Interviewer: The target is agmatinase from Bacillota: MEWTRAGKFPWCSQDPSAPYVILGIPLDETVTFRPGTRFGPSSAREYAPALEHYSLRQKRALVPDNYYDAGDLVLPMGNVERALATIEVAVSSVLEKGQKFVAIGGEHLITYPLVQAMLVKYPDLVVIQFDAHADLRSEYTGTKFSHATVMRRVVELLGPGRLYQLGIRSADEEELKESQGLSHIFYHQALEPLKKIMPELADKPVYLSIDIDVVDPAFAPGTGVPEPGGITSQELLDALGYLAGTNIVGVDLVEVAPAYDFSGQTGLLAAAVVRESLLLLDSGASKVQ

The starting minibinder is: MAYPGPVLSPEEAREYFDRREAIFLELLEDPGDSDPEYAAAIRAVLRDLRAGRRAYEEEQRRR

Structure prediction before any mutation:
Amino acid sequence: MEWTRAGKFPWCSQDPSAPYVILGIPLDETVTFRPGTRFGPSSAREYAPALEHYSLRQKRALVPDNYYDAGDLVLPMGNVERALATIEVAVSSVLEKGQKFVAIGGEHLITYPLVQAMLVKYPDLVVIQFDAHADLRSEYTGTKFSHATVMRRVVELLGPGRLYQLGIRSADEEELKESQGLSHIFYHQALEPLKKIMPELADKPVYLSIDIDVVDPAFAPGTGVPEPGGITSQELLDALGYLAGTNIVGVDLVEVAPAYDFSGQTGLLAAAVVRESLLLLDSGASKVQ
Amino acid sequence: MAYPGPVLSPEEAREYFDRREAIFLELLEDPGDSDPEYAAAIRAVLRDLRAGRRAYEEEQRRR
Repeated sequence: MEWTRAGKFPWCSQDPSAPYVILGIPLDETVTFRPGTRFGPSSAREYAPALEHYSLRQKRALVPDNYYDAGDLVLPMGNVERALATIEVAVSSVLEKGQKFVAIGGEHLITYPLVQAMLVKYPDLVVIQFDAHADLRSEYTGTKFSHATVMRRVVELLGPGRLYQLGIRSADEEELKESQGLSHIFYHQALEPLKKIMPELADKPVYLSIDIDVVDPAFAPGTGVPEPGGITSQELLDALGYLAGTNIVGVDLVEVAPAYDFSGQTGLLAAAVVRESLLLLDSGASKVQ
Repeated sequence: MAYPGPVLSPEEAREYFDRREAIFLELLEDPGDSDPEYAAAIRAVLRDLRAGRRAYEEEQRRR
């Protein structure tokens, strides 16, 4: 299993056995409008030094000895299913060591092999998706394995009622009709729906899948398939802070495409999401008294 | 309890298990990837996949 030695997050130790791991998974094979998510992991790393270790929202600081940046997973070219299998093997190895992860994509399709691996360890897993797009198509451009079909594949893994979709503002009519009752879907907003579902998350292992395009392109333009009328970066970060104390067992952040991120504002937001996500996983992290 | 695989029709579930097993076996047979730690990780995923298939088949017999 091969990892590149791209740049490192400044919040990490050199100890590969640290309990929490950052994984770059630069899959970029199925996007049809604007490519470039293969550089999402490097963009988040580039902007991370601009951020404090302390989270005002969570009132806690990162503890760098607890985190390891594994770099970017080397993926096979030209065979999507082989790339998905490679991701699953890599993450299953991380989980076998008793580690938890924040994965940085790459396109949203990476969530499928990540959830496959998670379900072995957490068979009662619940998934929360932050996204502009439902991603519930059964097929897209002749394939079942695409950024546009990923959540249909995830619902098949989970069974009905264990996927919660927040911030959805783009979907095909047939897609919604065919997927009725498979997920709990909430349109346009993220924080208020999250507050409503919090009681249903109690005592369950929760996986977060964060598509950066849930955020309006005015705040996060660096993504391949933008949709106007999104949430603010403040609403996303507030929602992550609201999840503090929930049993978050894994996180992915996907669809960051730096080629469309002229100011670096998306890369900076991505780094902030990684900080907040590490704190969610590391619920016993040191607290500032 | 083992994760019994996705919620699919019996035909679709068979294809899911067969296709995934074939892919992981292909990864093991790739002569360019002779890393023992990687091979062990693939074998662990295959064990979990096969345990899941047995759990799925057991649930089908209860119907």

Designer: All structures and binding effects here are computed, with no experimental measurements behind them.

Interviewer: What does the first step, L27E in the binder's first helix, do?

Designer: It comes out far behind in the prediction. L27 rests against the target's R82 and A85, whereas the variant has no reliable placement. Glutamate could in principle pair with arginine, but losing the nonpolar contact probably matters more.

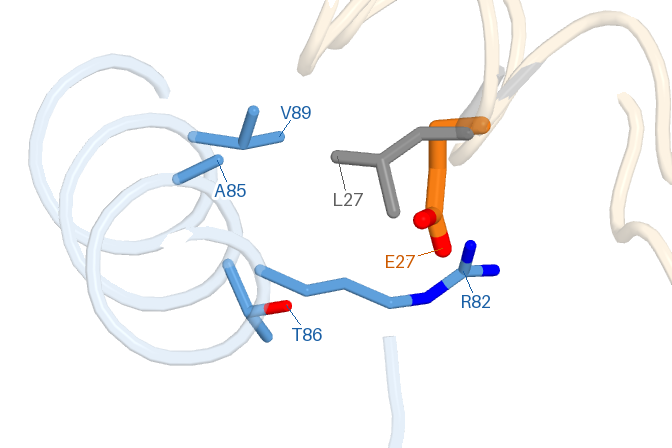
L27E overlaid on the earlier pose, with the old side chain gray, the new one orange, and target R82, A85, T86 and V89 blue. Each close-up shows one of several predicted models, with close polar atoms joined by dashes; some don't hold up in repeat predictions, and the text doesn't count them.

Interviewer: And V7I, in the binder's opening loop?

Designer: It ranks about level, so V7 stays. Valine touches target G159 and makes a backbone hydrogen bond with E156. Isoleucine lies against V155, E156, P160 and L182, while binder G5 takes over the backbone bond. The loop seems to trade one arrangement for another.

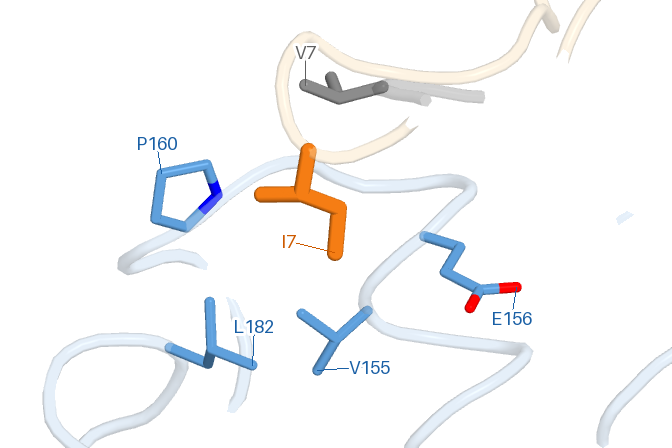
V7I near target V155, E156, P160 and L182, with the old binder overlaid on the new pose.

Interviewer: What about Y38V in the second helix?

Designer: The ranking hardly moves, and it isn't kept. Tyrosine touches target M1 and V89, but valine reaches only M1, and binder D35 loses its hydrogen bond to that residue's backbone. These contacts appear dispensable.

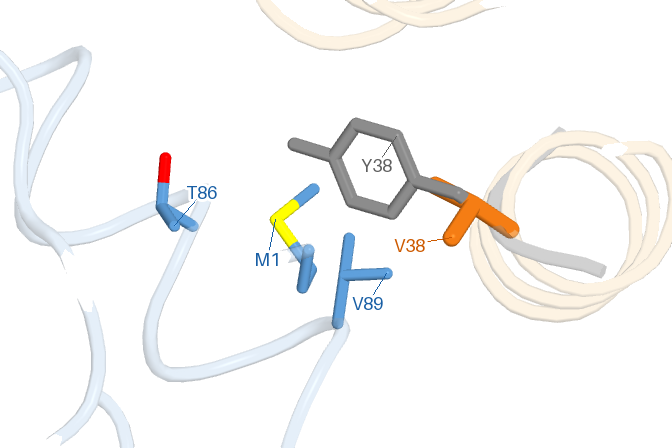
Y38V beside target M1, T86 and V89.

Interviewer: How does D33K fare, in the loop between the helices?

Designer: It ranks worse. D33 has no lasting target contact, while lysine forms a salt bridge with target E2. The contacts don't explain the decline, but a new charge pair is no guarantee of progress.

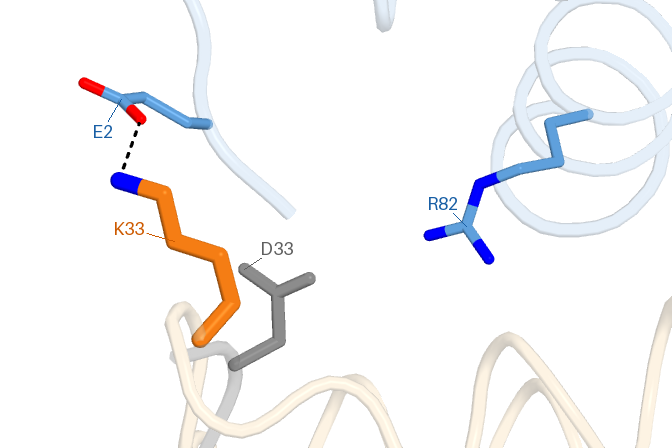
D33K with target E2 and R82.

Interviewer: And A41L in the second helix?

Designer: Essentially a tie, so alanine stays. It grazes target V89 and S93, and leucine settles against S93. Covering a small polar residue may offer little hydrophobic benefit.

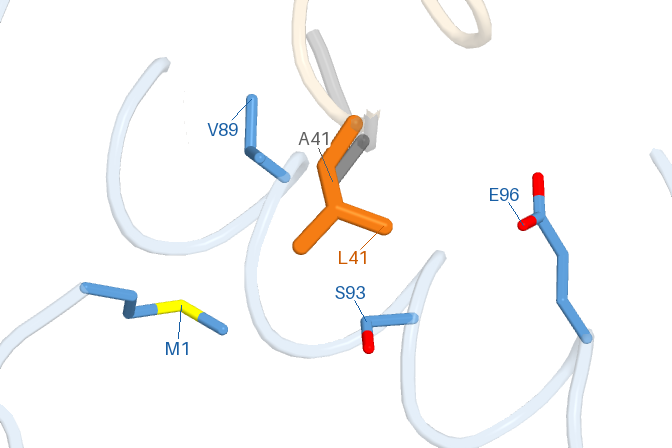
A41L near target M1, V89, S93 and E96.

Interviewer: What happens with V45A, a turn further along?

Designer: That comes out behind. Valine sits against target V89, which alanine scarcely reaches, and binder F24 loses contact with target E88. The smaller side chain probably leaves this patch underfilled.

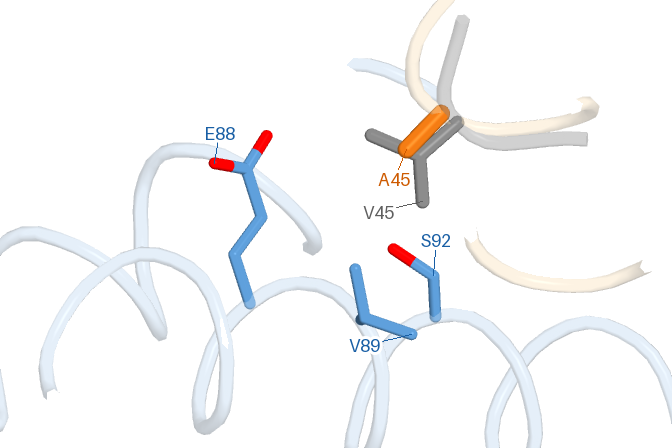
V45A facing target E88, V89 and S92.

Interviewer: And I23M in the first helix?

Designer: The design ranks worse. Isoleucine touches target E81, methionine adds A85, and the opening loop gains contacts too. Those gains don't account for the result, though ordering a flexible methionine might carry a cost.

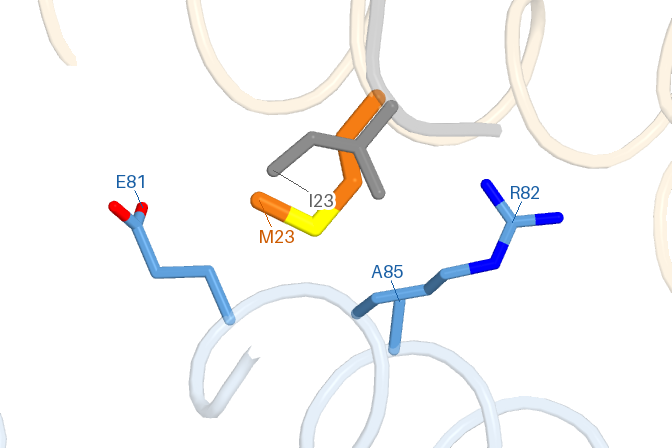
I23M beside target E81, R82 and A85.

Interviewer: What of the binder substitutions M1F, R20H and L27W together?

Designer: They rank far worse, with no dependable pose. Binder M1 had no stable contact, R20 paired with target E88, and L27 lay against R82 and A85. Histidine is shorter than arginine and mostly neutral, and tryptophan may be too bulky, but their effects can't be separated.

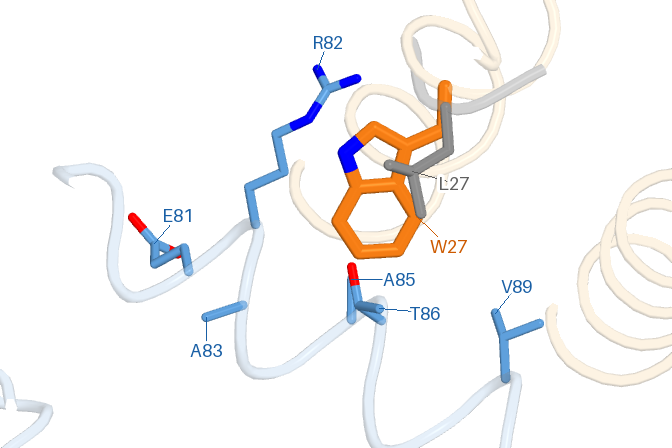
L27W overlaid on the earlier pose, near target R82, A85, T86 and V89.

Interviewer: And E26L with L27K and D35N?

Designer: This variant comes out far behind and can't be placed confidently. In the running best, E26 only brushes target R82, and D35 bonds to the backbone of target M1. Lysine replaces L27's nonpolar contact with a positive charge near R82, making it a plausible but unproven cause.

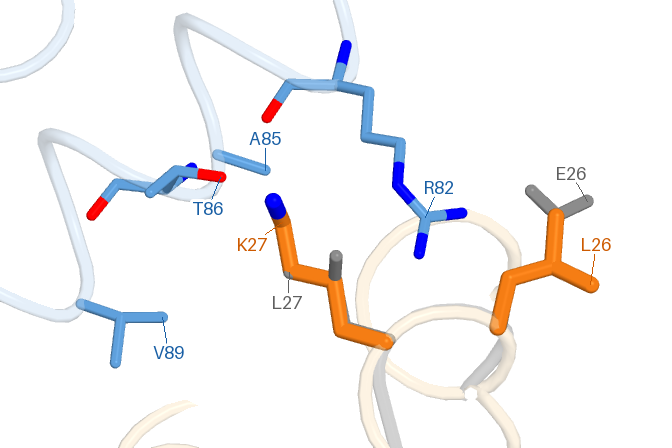
L27K and E26L overlaid on the earlier pose, with target R82, A85, T86 and V89.

Interviewer: How about Y3W, V7M and R19F?

Designer: Together they rank worse. Y3 lay against target L119 and L157 and bonded to L157's backbone, whereas tryptophan just skims L157. M7 touches the residues I7 did, without valine's backbone bond. F19 still meets target E81 but cannot keep arginine's salt bridge. Binder L8 and D48 also lose contact with target E156 and V120, respectively. Any of these losses could contribute.

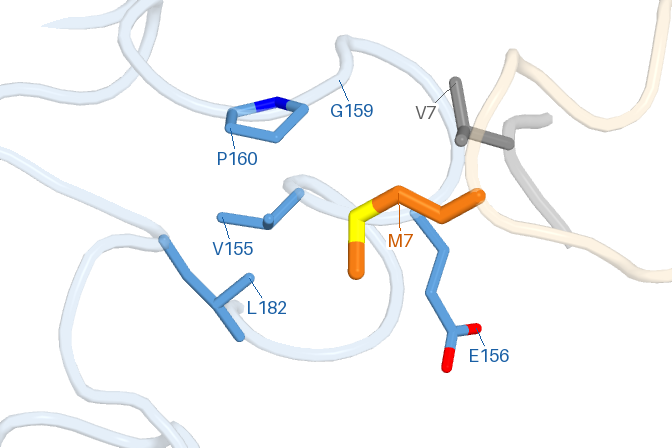
V7M among target V155, E156, G159, P160 and L182.

Interviewer: What does A2F do in the opening loop?

Designer: It comes out ahead and becomes the running best. Alanine had no consistent contact, while phenylalanine nestles against target Q116, L119, V120 and L157. Binder P6 also picks up target P160. The ring probably helps by covering a largely hydrophobic patch beyond alanine's reach.

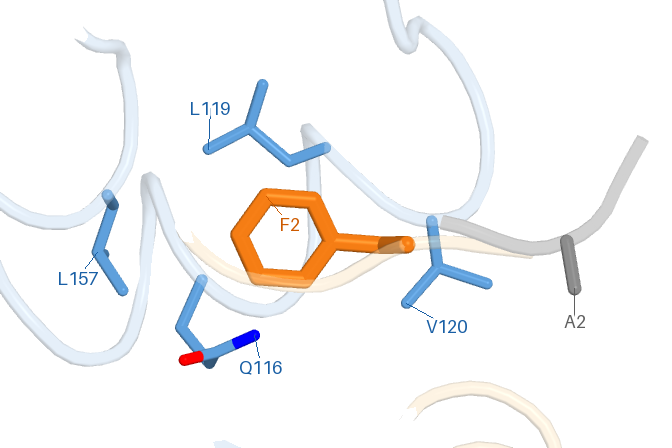
A2F against target Q116, L119, V120 and L157, with the old binder overlaid on the new pose.

Interviewer: And V45A, now with F2 in place?

Designer: It ranks worse than the running best. Contact with target V89 again nearly vanishes, and binder F24 leaves target E88. Binder F2 also loses target Q116, though V7 gains L182. The repeat suggests that valine's bulk matters in both backgrounds.

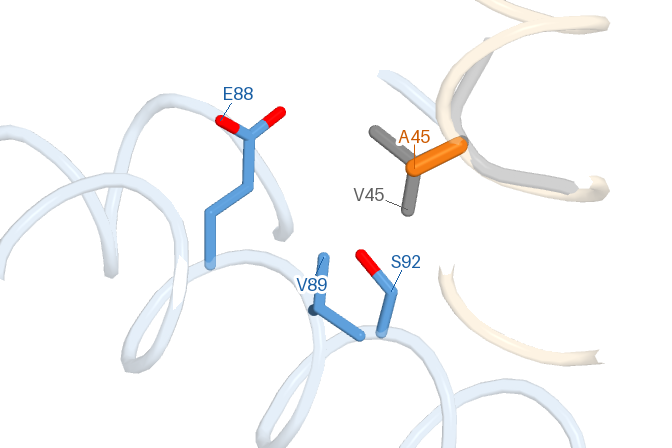
V45A in the F2 background, near target E88, V89 and S92.

Interviewer: What about M1A, G5S and L27M in the binder?

Designer: The combination ranks better and is carried forward with F2. Position 1 has no settled contact either way. G5 hardly met target E156 and L157, whereas S5 makes a backbone hydrogen bond with E156 and also bonds to the backbones of E156 and G159. M27 preserves leucine's contacts with target R82 and A85. Elsewhere, binder V7, Y16 and V45 gain contacts, while F2, P6 and F24 lose some. Serine may anchor the loop, but no substitution can take the credit alone.

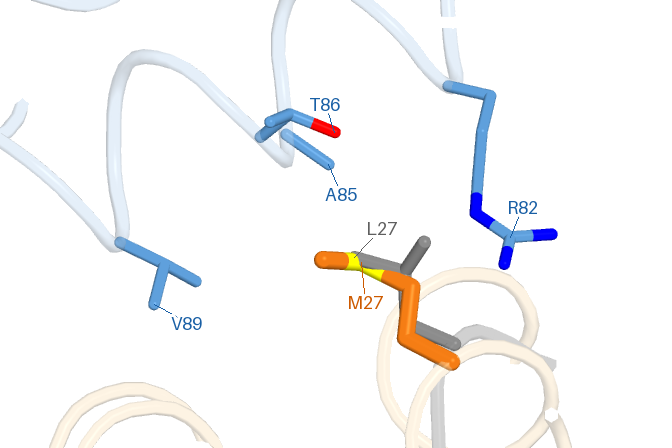
L27M beside target R82, A85, T86 and V89.

Interviewer: And Y16L in the first helix?

Designer: It falls far behind the running best. Tyrosine hydrogen-bonds to target Q116 and lies against both Q116 and L157, while the leucine variant has no trustworthy pose. Leucine lacks both the hydroxyl and the ring's reach, and either could matter.

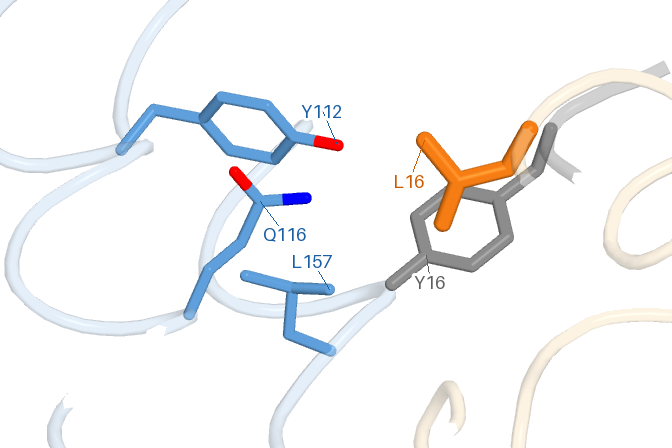
Y16L near target Y112, Q116 and L157.

Interviewer: What happens with D35T, between the helices?

Designer: It ranks much the same and isn't adopted. In this background both aspartate and threonine only graze target M1, so little seems to be at stake. Binder Y16 loses its packing against target Q116, without evident cost.

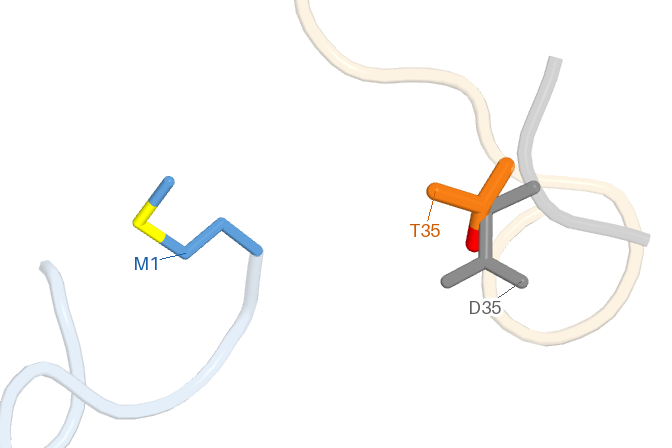
D35T beside target M1.

Interviewer: And L8R, R19N and M27D together?

Designer: They come out far behind, leaving the pose uncertain. L8 rested on target E156, R19 paired with E81, and M27 covered R82 and A85. Asparagine gives up a charge pair, while the other two substitutions put charges at nonpolar contacts. M27D echoes L27E, though it isn't isolated here.

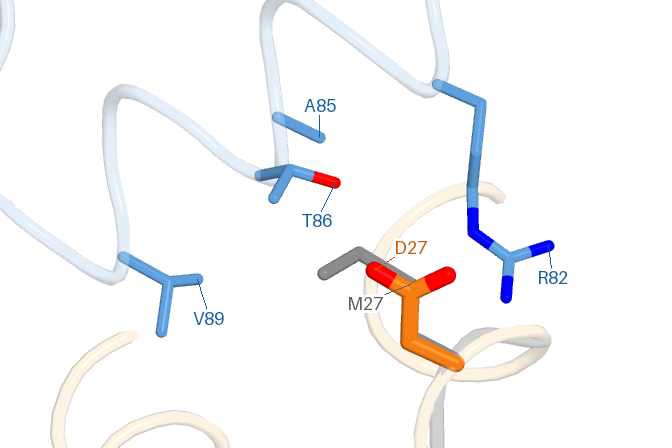
M27D overlaid on the earlier pose, with target R82, A85, T86 and V89.

Interviewer: Which design is best overall?

Designer: The one carrying M1A, A2F, G5S and L27M, which ranks better than the start and has a confidently predicted interface: AFYPSPVLSPEEAREYFDRREAIFLEMLEDPGDSDPEYAAAIRAVLRDLRAGRRAYEEEQRRR

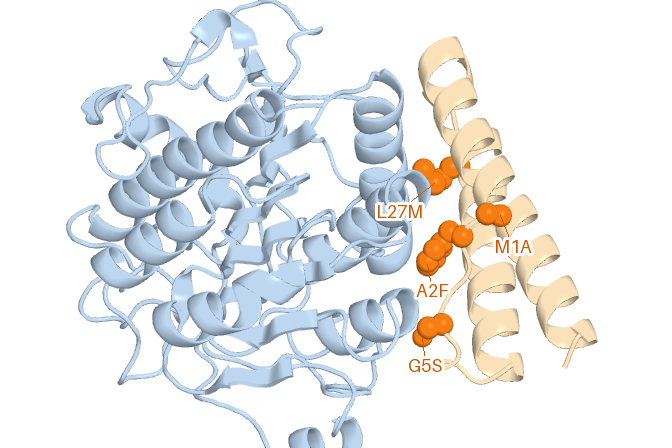
The final complex, with the target pale blue, the binder pale orange and the side chains that differ from the start as orange spheres.

Interviewer: So what does this target want from a binder?

Designer: The predictions favor nonpolar coverage of two areas. At target L119, V120 and L157, they favor phenylalanine at binder position 2, with Y16 nearby bonding to Q116. Along the target helix bearing R82, A85 and V89, they favor leucine or methionine at 27, valine over alanine at 45, and isoleucine over methionine at 23, alongside F24 and I42.

The best model also has binder S5 bonding to the target backbone at E156 and G159, and binder R19, R20 and D30 pairing with target E81, E88 and R82, respectively, though none is tested alone. Binder positions 7, 35, 38 and 41 tolerate the single substitutions tried. The predictions argue against charge at 27, possibly great bulk there too, shrinking Y16 or V45, and assuming that extra contacts make a better design.